# Reshaping a nanobody against a Chitinophaga LytTR domain

The target was a LytTR family DNA-binding domain-containing protein from an unclassified Chitinophaga, possibly just one domain of it.

Target sequence: MNDILFVEAMENYAAIHVPDRKIITHLTLKMLQEHLPATSFVQPHKSYLVAIDKINSIEGNTLYVGAFQIPVSKYQKEETLQRILHNRFLKR

Starting nanobody (VHH) sequence: QVQLVESGGGLVQPGGRLRLSCAASGFPFGPLFMQWYRQSPGTERELVAAIIVESGLTDYGDSVKGRFTISRDNAKTTVYLEMNSLKPEDTATYYCSALYSRRDYWGRGTQVTVSS

Folding the sequences together gives this model.
Amino acid sequence: MNDILFVEAMENYAAIHVPDRKIITHLTLKMLQEHLPATSFVQPHKSYLVAIDKINSIEGNTLYVGAFQIPVSKYQKEETLQRILHNRFLKR
Amino acid sequence: QVQLVESGGGLVQPGGRLRLSCAASGFPFGPLFMQWYRQSPGTERELVAAIIVESGLTDYGDSVKGRFTISRDNAKTTVYLEMNSLKPEDTATYYCSALYSRRDYWGRGTQVTVSS
Repeated sequence: MNDILFVEAMENYAAIHVPDRKIITHLTLKMLQEHLPATSFVQPHKSYLVAIDKINSIEGNTLYVGAFQIPVSKYQKEETLQRILHNRFLKR
Repeated sequence: QVQLVESGGGLVQPGGRLRLSCAASGFPFGPLFMQWYRQSPGTERELVAAIIVESGLTDYGDSVKGRFTISRDNAKTTVYLEMNSLKPEDTATYYCSALYSRRDYWGRGTQVTVSS
């Protein structure tokens, strides 16, 4: 459960990315969010759900998660950044 | 290589102000966060302010909201903590911290003492 890097939604399935492999599921991003800790994940784009503590950097409208580049939509950028920043304060 | 150097601490009277600086080096693409923590003897370390270096978005601990302001320079290599309306409770060692490549890096700290 702490292994998830990010989830990518495709037309007919979602890919759950963990270190070294991915897990294919028919669950939607919404259904996956209901089973994941709300404070640990952010949705920077309609097609992506990202573990906050796995983000390496943010450059422009891109989150870098390991070797992956995850888009941040302009409509969700401010909320995404606020969620990522607020997470630092939740740990104490 | 990676280095965080705090400065600007000192002794100030209640109601006074100070400006802390943290010069960061050795971060080729910049850290995700720069942060200020503080710690008094016998207490746990407290996060007082944080900034997303790329965007400039800030947040604060409840104990300092409205009195402290975190900011960064245009080159994004130095962050500041403007401390206004200082209280004796603000007396602590202040540490600059950076989250880079999912690791926390720390400065050595600078002492702030608020006393009449």

The site centred on a helical stretch of the target bearing Leu81, Gln82, Ile84, Leu85, Arg88 and Phe89. The binder covered it with CDR1 Phe33, framework Leu47, and CDR2 Ala50, Ile52, Leu57 and Asp59, while its Gln35 and Asp104 made polar contacts with Arg88. Alongside, binder Leu32 met a strand at target Ile58, and binder Arg102 reached target Asp53 and Lys54.

All structures and binding effects here were computed, not measured, and may be mistaken. Numbering is sequential along each chain, with no antibody scheme. Every substitution was made in the binder, on the best design so far, the incumbent.

## Round 1

For D104N, the predicted verdict was roughly neutral for binding. In CDR3, Asp104 had formed a salt bridge with target Arg88, which the uncharged asparagine only grazed. The charge pair seemed dispensable in this setting, but the starting design remained the incumbent.

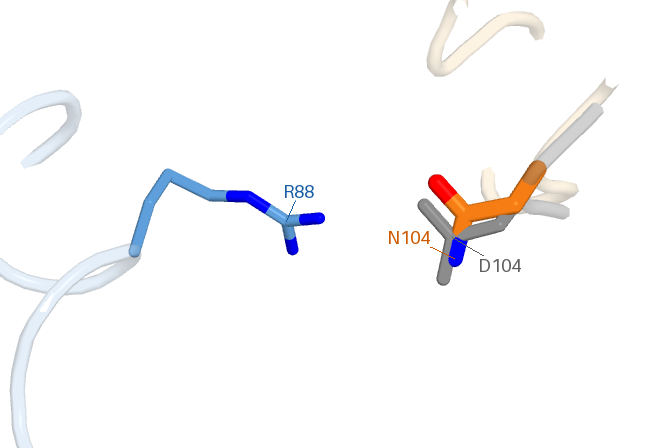
D104N beside target Arg88, with the old side chain gray, the new one orange and the target blue. These views use one predicted model apiece and draw its polar contacts as dashes; some don't hold up in repeat predictions, and the text doesn't count them.

## Round 2

Predicted affinity after S55D, R102F and D104S was sharply reduced. CDR2 Ser55 had only brushed target Leu81, but CDR3 Arg102 had hydrogen-bonded to the backbone of target Asp53, and Asp104 had paired with target Arg88. The variant had no reliable docked structure, and the loss could not be assigned to any one substitution.

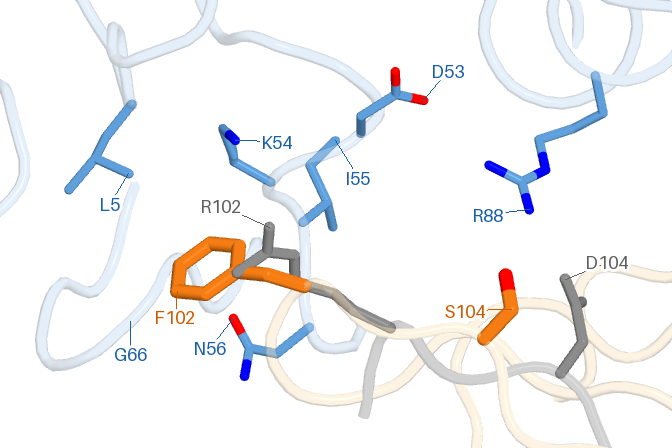
R102F and D104S near target Asp53, Lys54, Asn56 and Arg88.

## Round 3

Together, P31F, E54D and L57K were expected to leave affinity about where it was. CDR1 Phe31 skimmed target Ile58, where proline had made no steady contact. In CDR2, Asp54 firmed up a loose approach by hydrogen-bonding to the backbone of target Gly60. Lys57 preserved leucine's packing while adding a salt bridge to target Glu78 and a hydrogen bond to Gln82. The extra contacts brought no clear benefit, and the incumbent stayed.

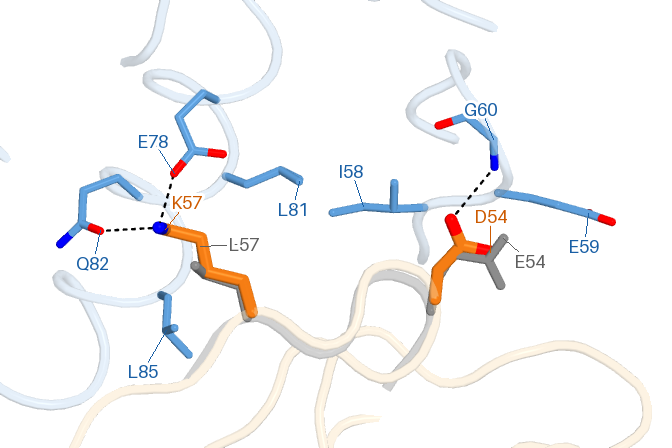
L57K and E54D with target Glu59, Gly60, Glu78, Leu81, Gln82 and Leu85.

## Round 4

Introduced into the incumbent, A50F produced a large loss in predicted binding. The methyl group of CDR2 Ala50 had rested against target Phe89. With phenylalanine there, the complex could not be modelled with confidence, probably because the ring had no room against the helix.

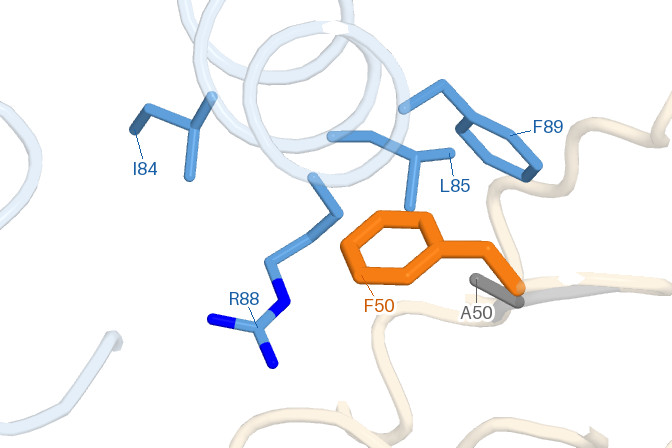
A50F laid onto the earlier design's pose, facing target Ile84, Leu85, Arg88 and Phe89.

## Round 5

The combination of E54M, L99W and R102E weakened predicted binding. Met54 and CDR3 Trp99, like their predecessors, made only glancing contacts. Glu102 hydrogen-bonded to target Asn56, giving up arginine's hold on Asp53 and Lys54. Removing the like-charge pairing with Lys54 might have seemed attractive, but the set as a whole did not pay.

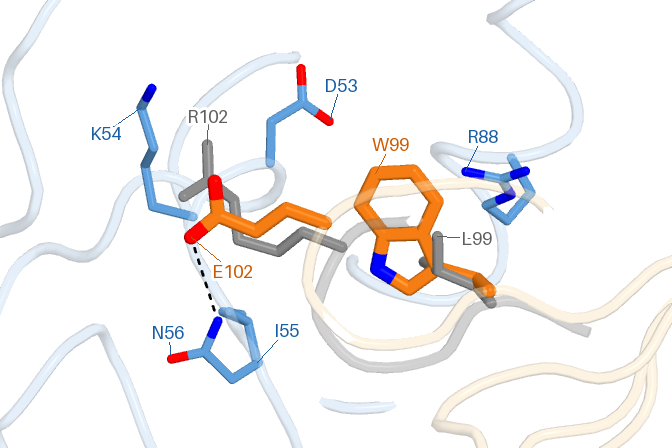
R102E and L99W near target Asp53, Lys54, Ile55, Asn56 and Arg88.

## Round 6

Under L57R, modelled binding was essentially unaffected. Leu57 had lain across target Leu81, Gln82 and Leu85, whereas arginine lay against Glu78 and Leu81. As in round 3, a long basic side chain was tolerated here, perhaps because its aliphatic stem could stand in for leucine. The starting design was retained.

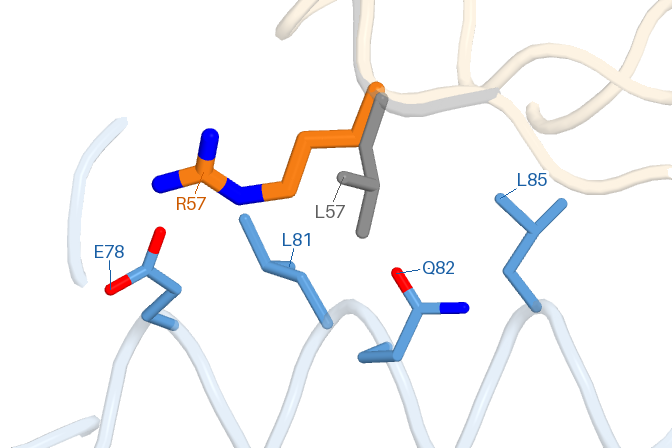
L57R beside target Glu78, Leu81, Gln82 and Leu85.

## Round 7

For L99R, the predicted verdict was stabilizing, and the variant became the incumbent. Leu99 had scarcely reached target Arg88. Arginine hydrogen-bonded to the backbone of target Asp53, a role that binder Arg102 relinquished, despite bringing its own charge close to Arg88.

The change spread: binder Leu32 picked up target Ile55, Glu54 bonded to the target Gly60 backbone, and Ser101 made a backbone-to-backbone hydrogen bond with target Asn56, although binder Leu57 left target Leu85. Better seating along the strand may have outweighed the repulsion.

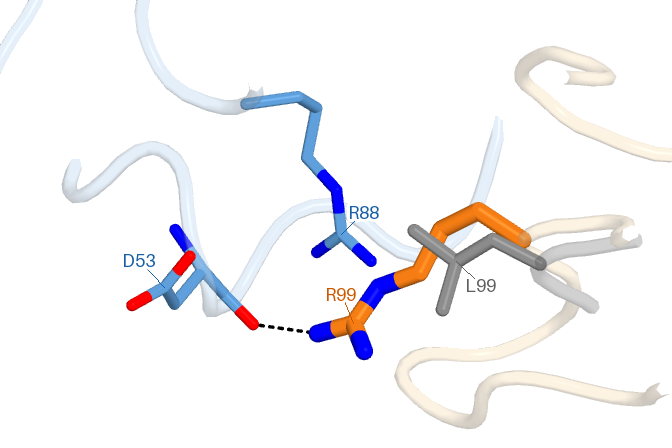
L99R with target Asp53 and Arg88.

## Round 8

Affinity after D104Q was predicted to be greatly reduced. The salt bridge to target Arg88 became a neutral hydrogen bond, and binder Leu57 regained target Leu85. Those contacts alone hardly explained the size of the loss, given the tolerated asparagine in round 1. With binder Arg99 now near Arg88, the negative charge may have become important, though glutamine's extra length could also have mattered.

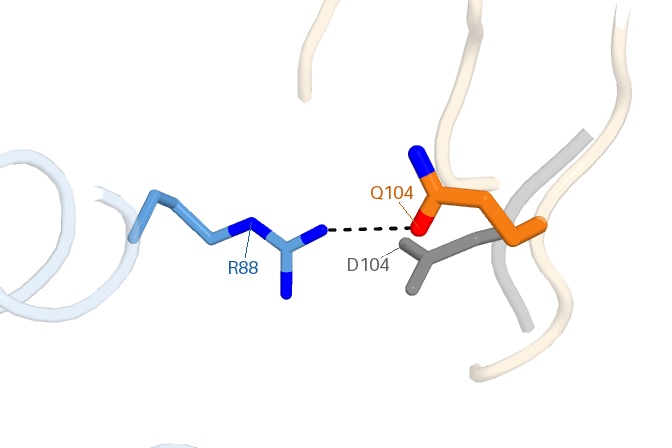
D104Q beside target Arg88.

## Round 9

I52L, L57K and R102G together were expected to lower affinity. CDR2 Leu52 kept isoleucine's contacts with target Leu81 and Leu85, and Lys57 again paired with target Glu78. Gly102 gave up arginine's packing against target Lys54, Ile55 and Asn56. Binder Phe33 also came away from target Ile84 and Leu85, and binder Glu54 lost its backbone hydrogen bond. The interface appeared to loosen broadly, with no single cause isolated.

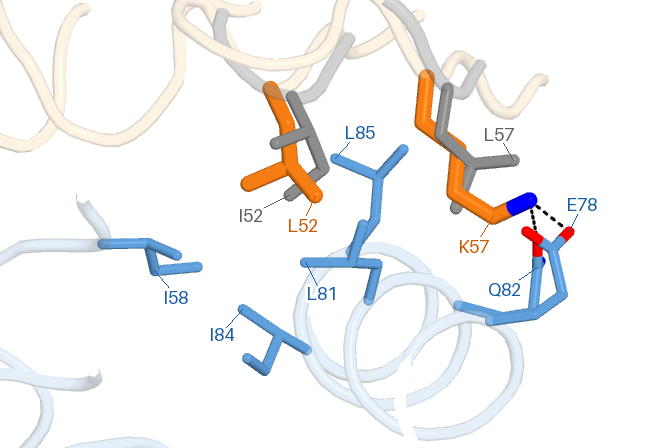
L57K and I52L near target Glu78, Leu81, Gln82, Ile84 and Leu85.

## Round 10

Placed in the incumbent, F33N produced a steep loss in computed binding. The CDR1 ring had covered target Ile84, Leu85 and Arg88, and without it no dependable binding mode emerged. A small polar amide was presumably poor cover for this largely hydrophobic patch.

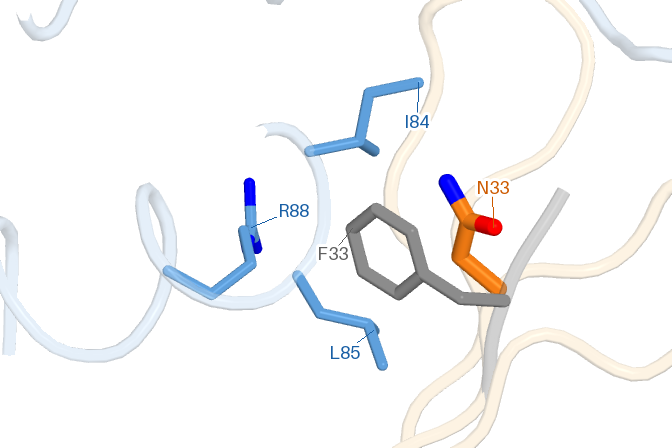
F33N laid onto the earlier design's pose, near target Ile84, Leu85 and Arg88.

## Round 11

E54L weakened predicted binding. In the incumbent, Glu54 both hydrogen-bonded to the target Gly60 backbone and formed a salt bridge with target Lys77. Leucine could do neither and merely grazed target Ile58. Together with the aspartate and methionine variants, this suggested a preference for a carboxylate here.

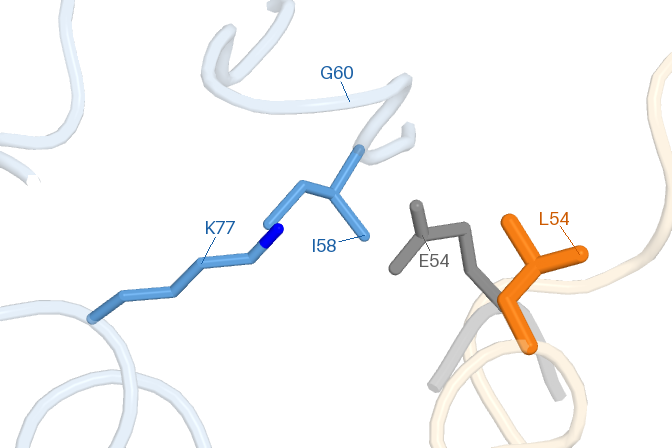
E54L with target Ile58, Gly60 and Lys77.

## Round 12

Under G30R, predicted binding was better, and this design took over as incumbent, carrying Arg99 with it. CDR1 Gly30 had made no lasting contact, while arginine reached target Glu59 and formed a salt bridge. The gain plausibly came from adding a complementary charge at the rim without displacing anything.

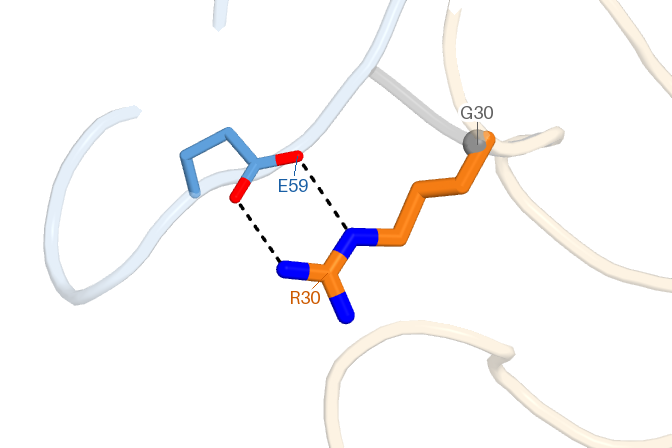
G30R beside target Glu59.

## Round 13

For L32Y, the predicted verdict was strongly destabilizing. Leu32 had nestled against target Ile55, Ser57 and Ile58, and tyrosine traded Ile55 for Asn56. Binder Asp59 gained a hydrogen bond to target His86, but the salt bridges from binder Arg30 and Glu54 both broke, and binder Leu57 left target Gln82. The larger ring probably pushed the neighbouring loops out of position.

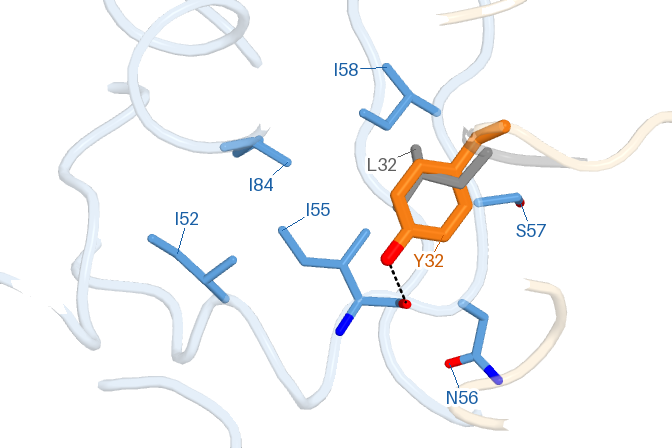
L32Y among target Ile55, Asn56, Ser57 and Ile58.

## Round 14

Predicted affinity after F33I, D59E and R102V was improved, and all three joined the incumbent. Ile33 kept hydrophobic cover over target Leu85 and Arg88, though not Ile84. Binder Glu59, one methylene longer than aspartate, still lay against target Leu85 and Phe89 and now hydrogen-bonded to both the backbone and side chain of His86.

Val102 packed against target Lys54 and Asn56, shedding arginine's hydrogen bonds to them along with its positive charge. Binder Leu57 recovered target Leu85, while binder Ser101 lost its bond to target Asn56. The His86 bonds and the removal of a charge beside Lys54 were both plausible contributors, but no substitution was tested alone.

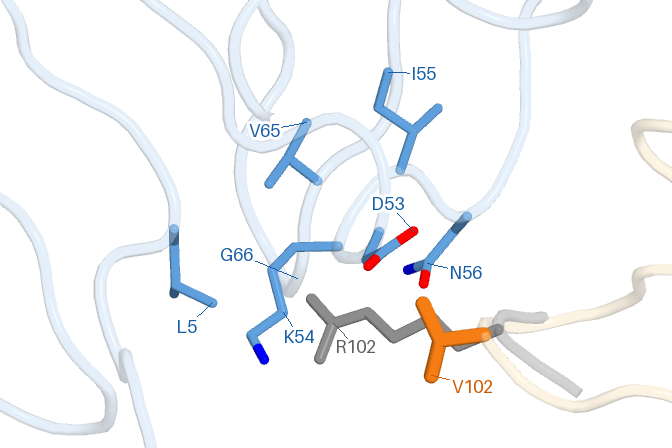
R102V near target Asp53, Lys54, Ile55 and Asn56.

## Round 15

S101R was expected to leave affinity largely intact. Serine and arginine alike made only fleeting contact with target Asn56 from this CDR3 position. Binder Leu32 slipped off target Ile58 and Val102 off target Asn56, with little apparent cost. The incumbent was kept.

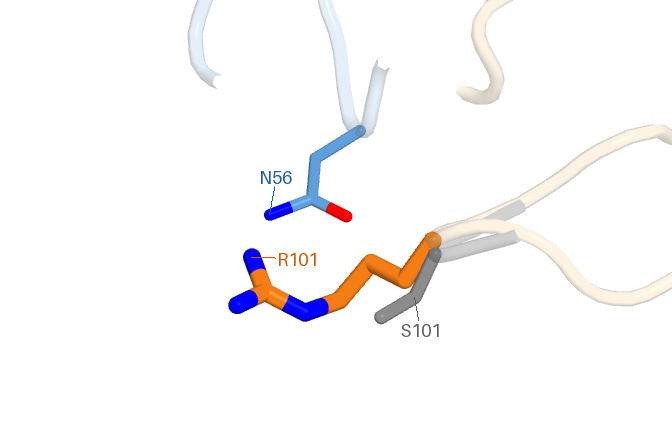
S101R beside target Asn56.

## Round 16

Introduced together, I51F, I52M and D104S produced a loss in predicted binding. CDR2 Phe51 stayed as marginal to target Leu85 as isoleucine had been, and Met52 extended its packing from Leu85 to Leu81 and Ile84. However, Ser104 could not keep the salt bridge to target Arg88, and binder Glu54 lost its bridge to target Lys77. The missing charge pairs may have outweighed the broader packing.

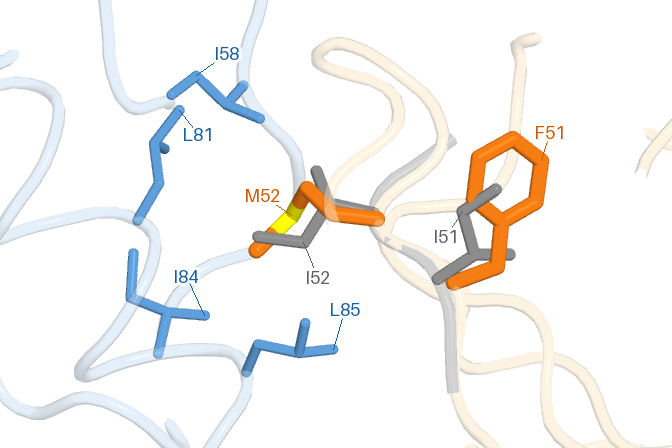
I52M and I51F near target Ile58, Leu81, Ile84 and Leu85.

## The resulting design

The best design came from round 14 and carried G30R, F33I, D59E, L99R and R102V. It was predicted to bind far better than the start, with a confidently modelled interface, although the Arg30 salt bridge was not among the contacts in its final model.

Final sequence: QVQLVESGGGLVQPGGRLRLSCAASGFPFRPLIMQWYRQSPGTERELVAAIIVESGLTEYGDSVKGRFTISRDNAKTTVYLEMNSLKPEDTATYYCSARYSVRDYWGRGTQVTVSS

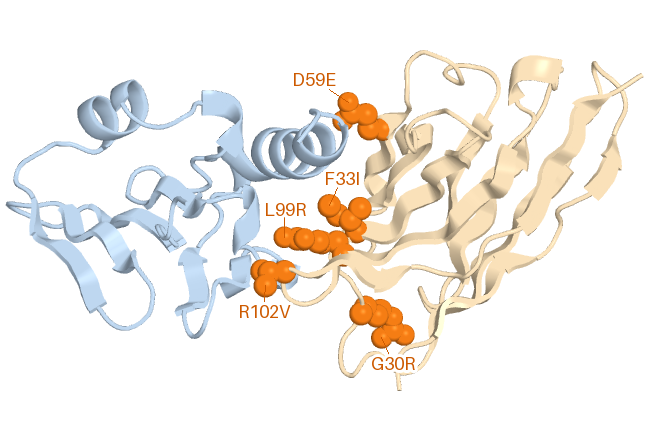
The whole final complex, with the target pale blue, the binder pale orange and side chains that differ from the start as orange spheres.

## What this target wants from a binder

The predictions favored well-fitted hydrophobic cover for the target helix around Leu81, Leu85, Arg88 and Phe89. In the binder, that meant isoleucine or phenylalanine at 33 and a small residue at 50, supported by Leu47, Ile52 and Leu57, with leucine at 32 against the target's Ile55 and Ile58.

Around this core, they favored acidic binder residues at 54, for target Gly60 and Lys77, and at 104, for target Arg88, which binder Gln35 also held. Arginine helped at 99, bonding to the target Asp53 backbone, and at 30, facing target Glu59. Binder Glu59 against target His86 and Val102 against target Lys54 were supported only as a set with Ile33.

The predictions argued against aromatic bulk at binder positions 32 and 50, a small polar residue at 33, a hydrophobic one at 54, and neutralizing 104 once Arg99 was present. Basic side chains at 57 or 101 offered no clear predicted gain.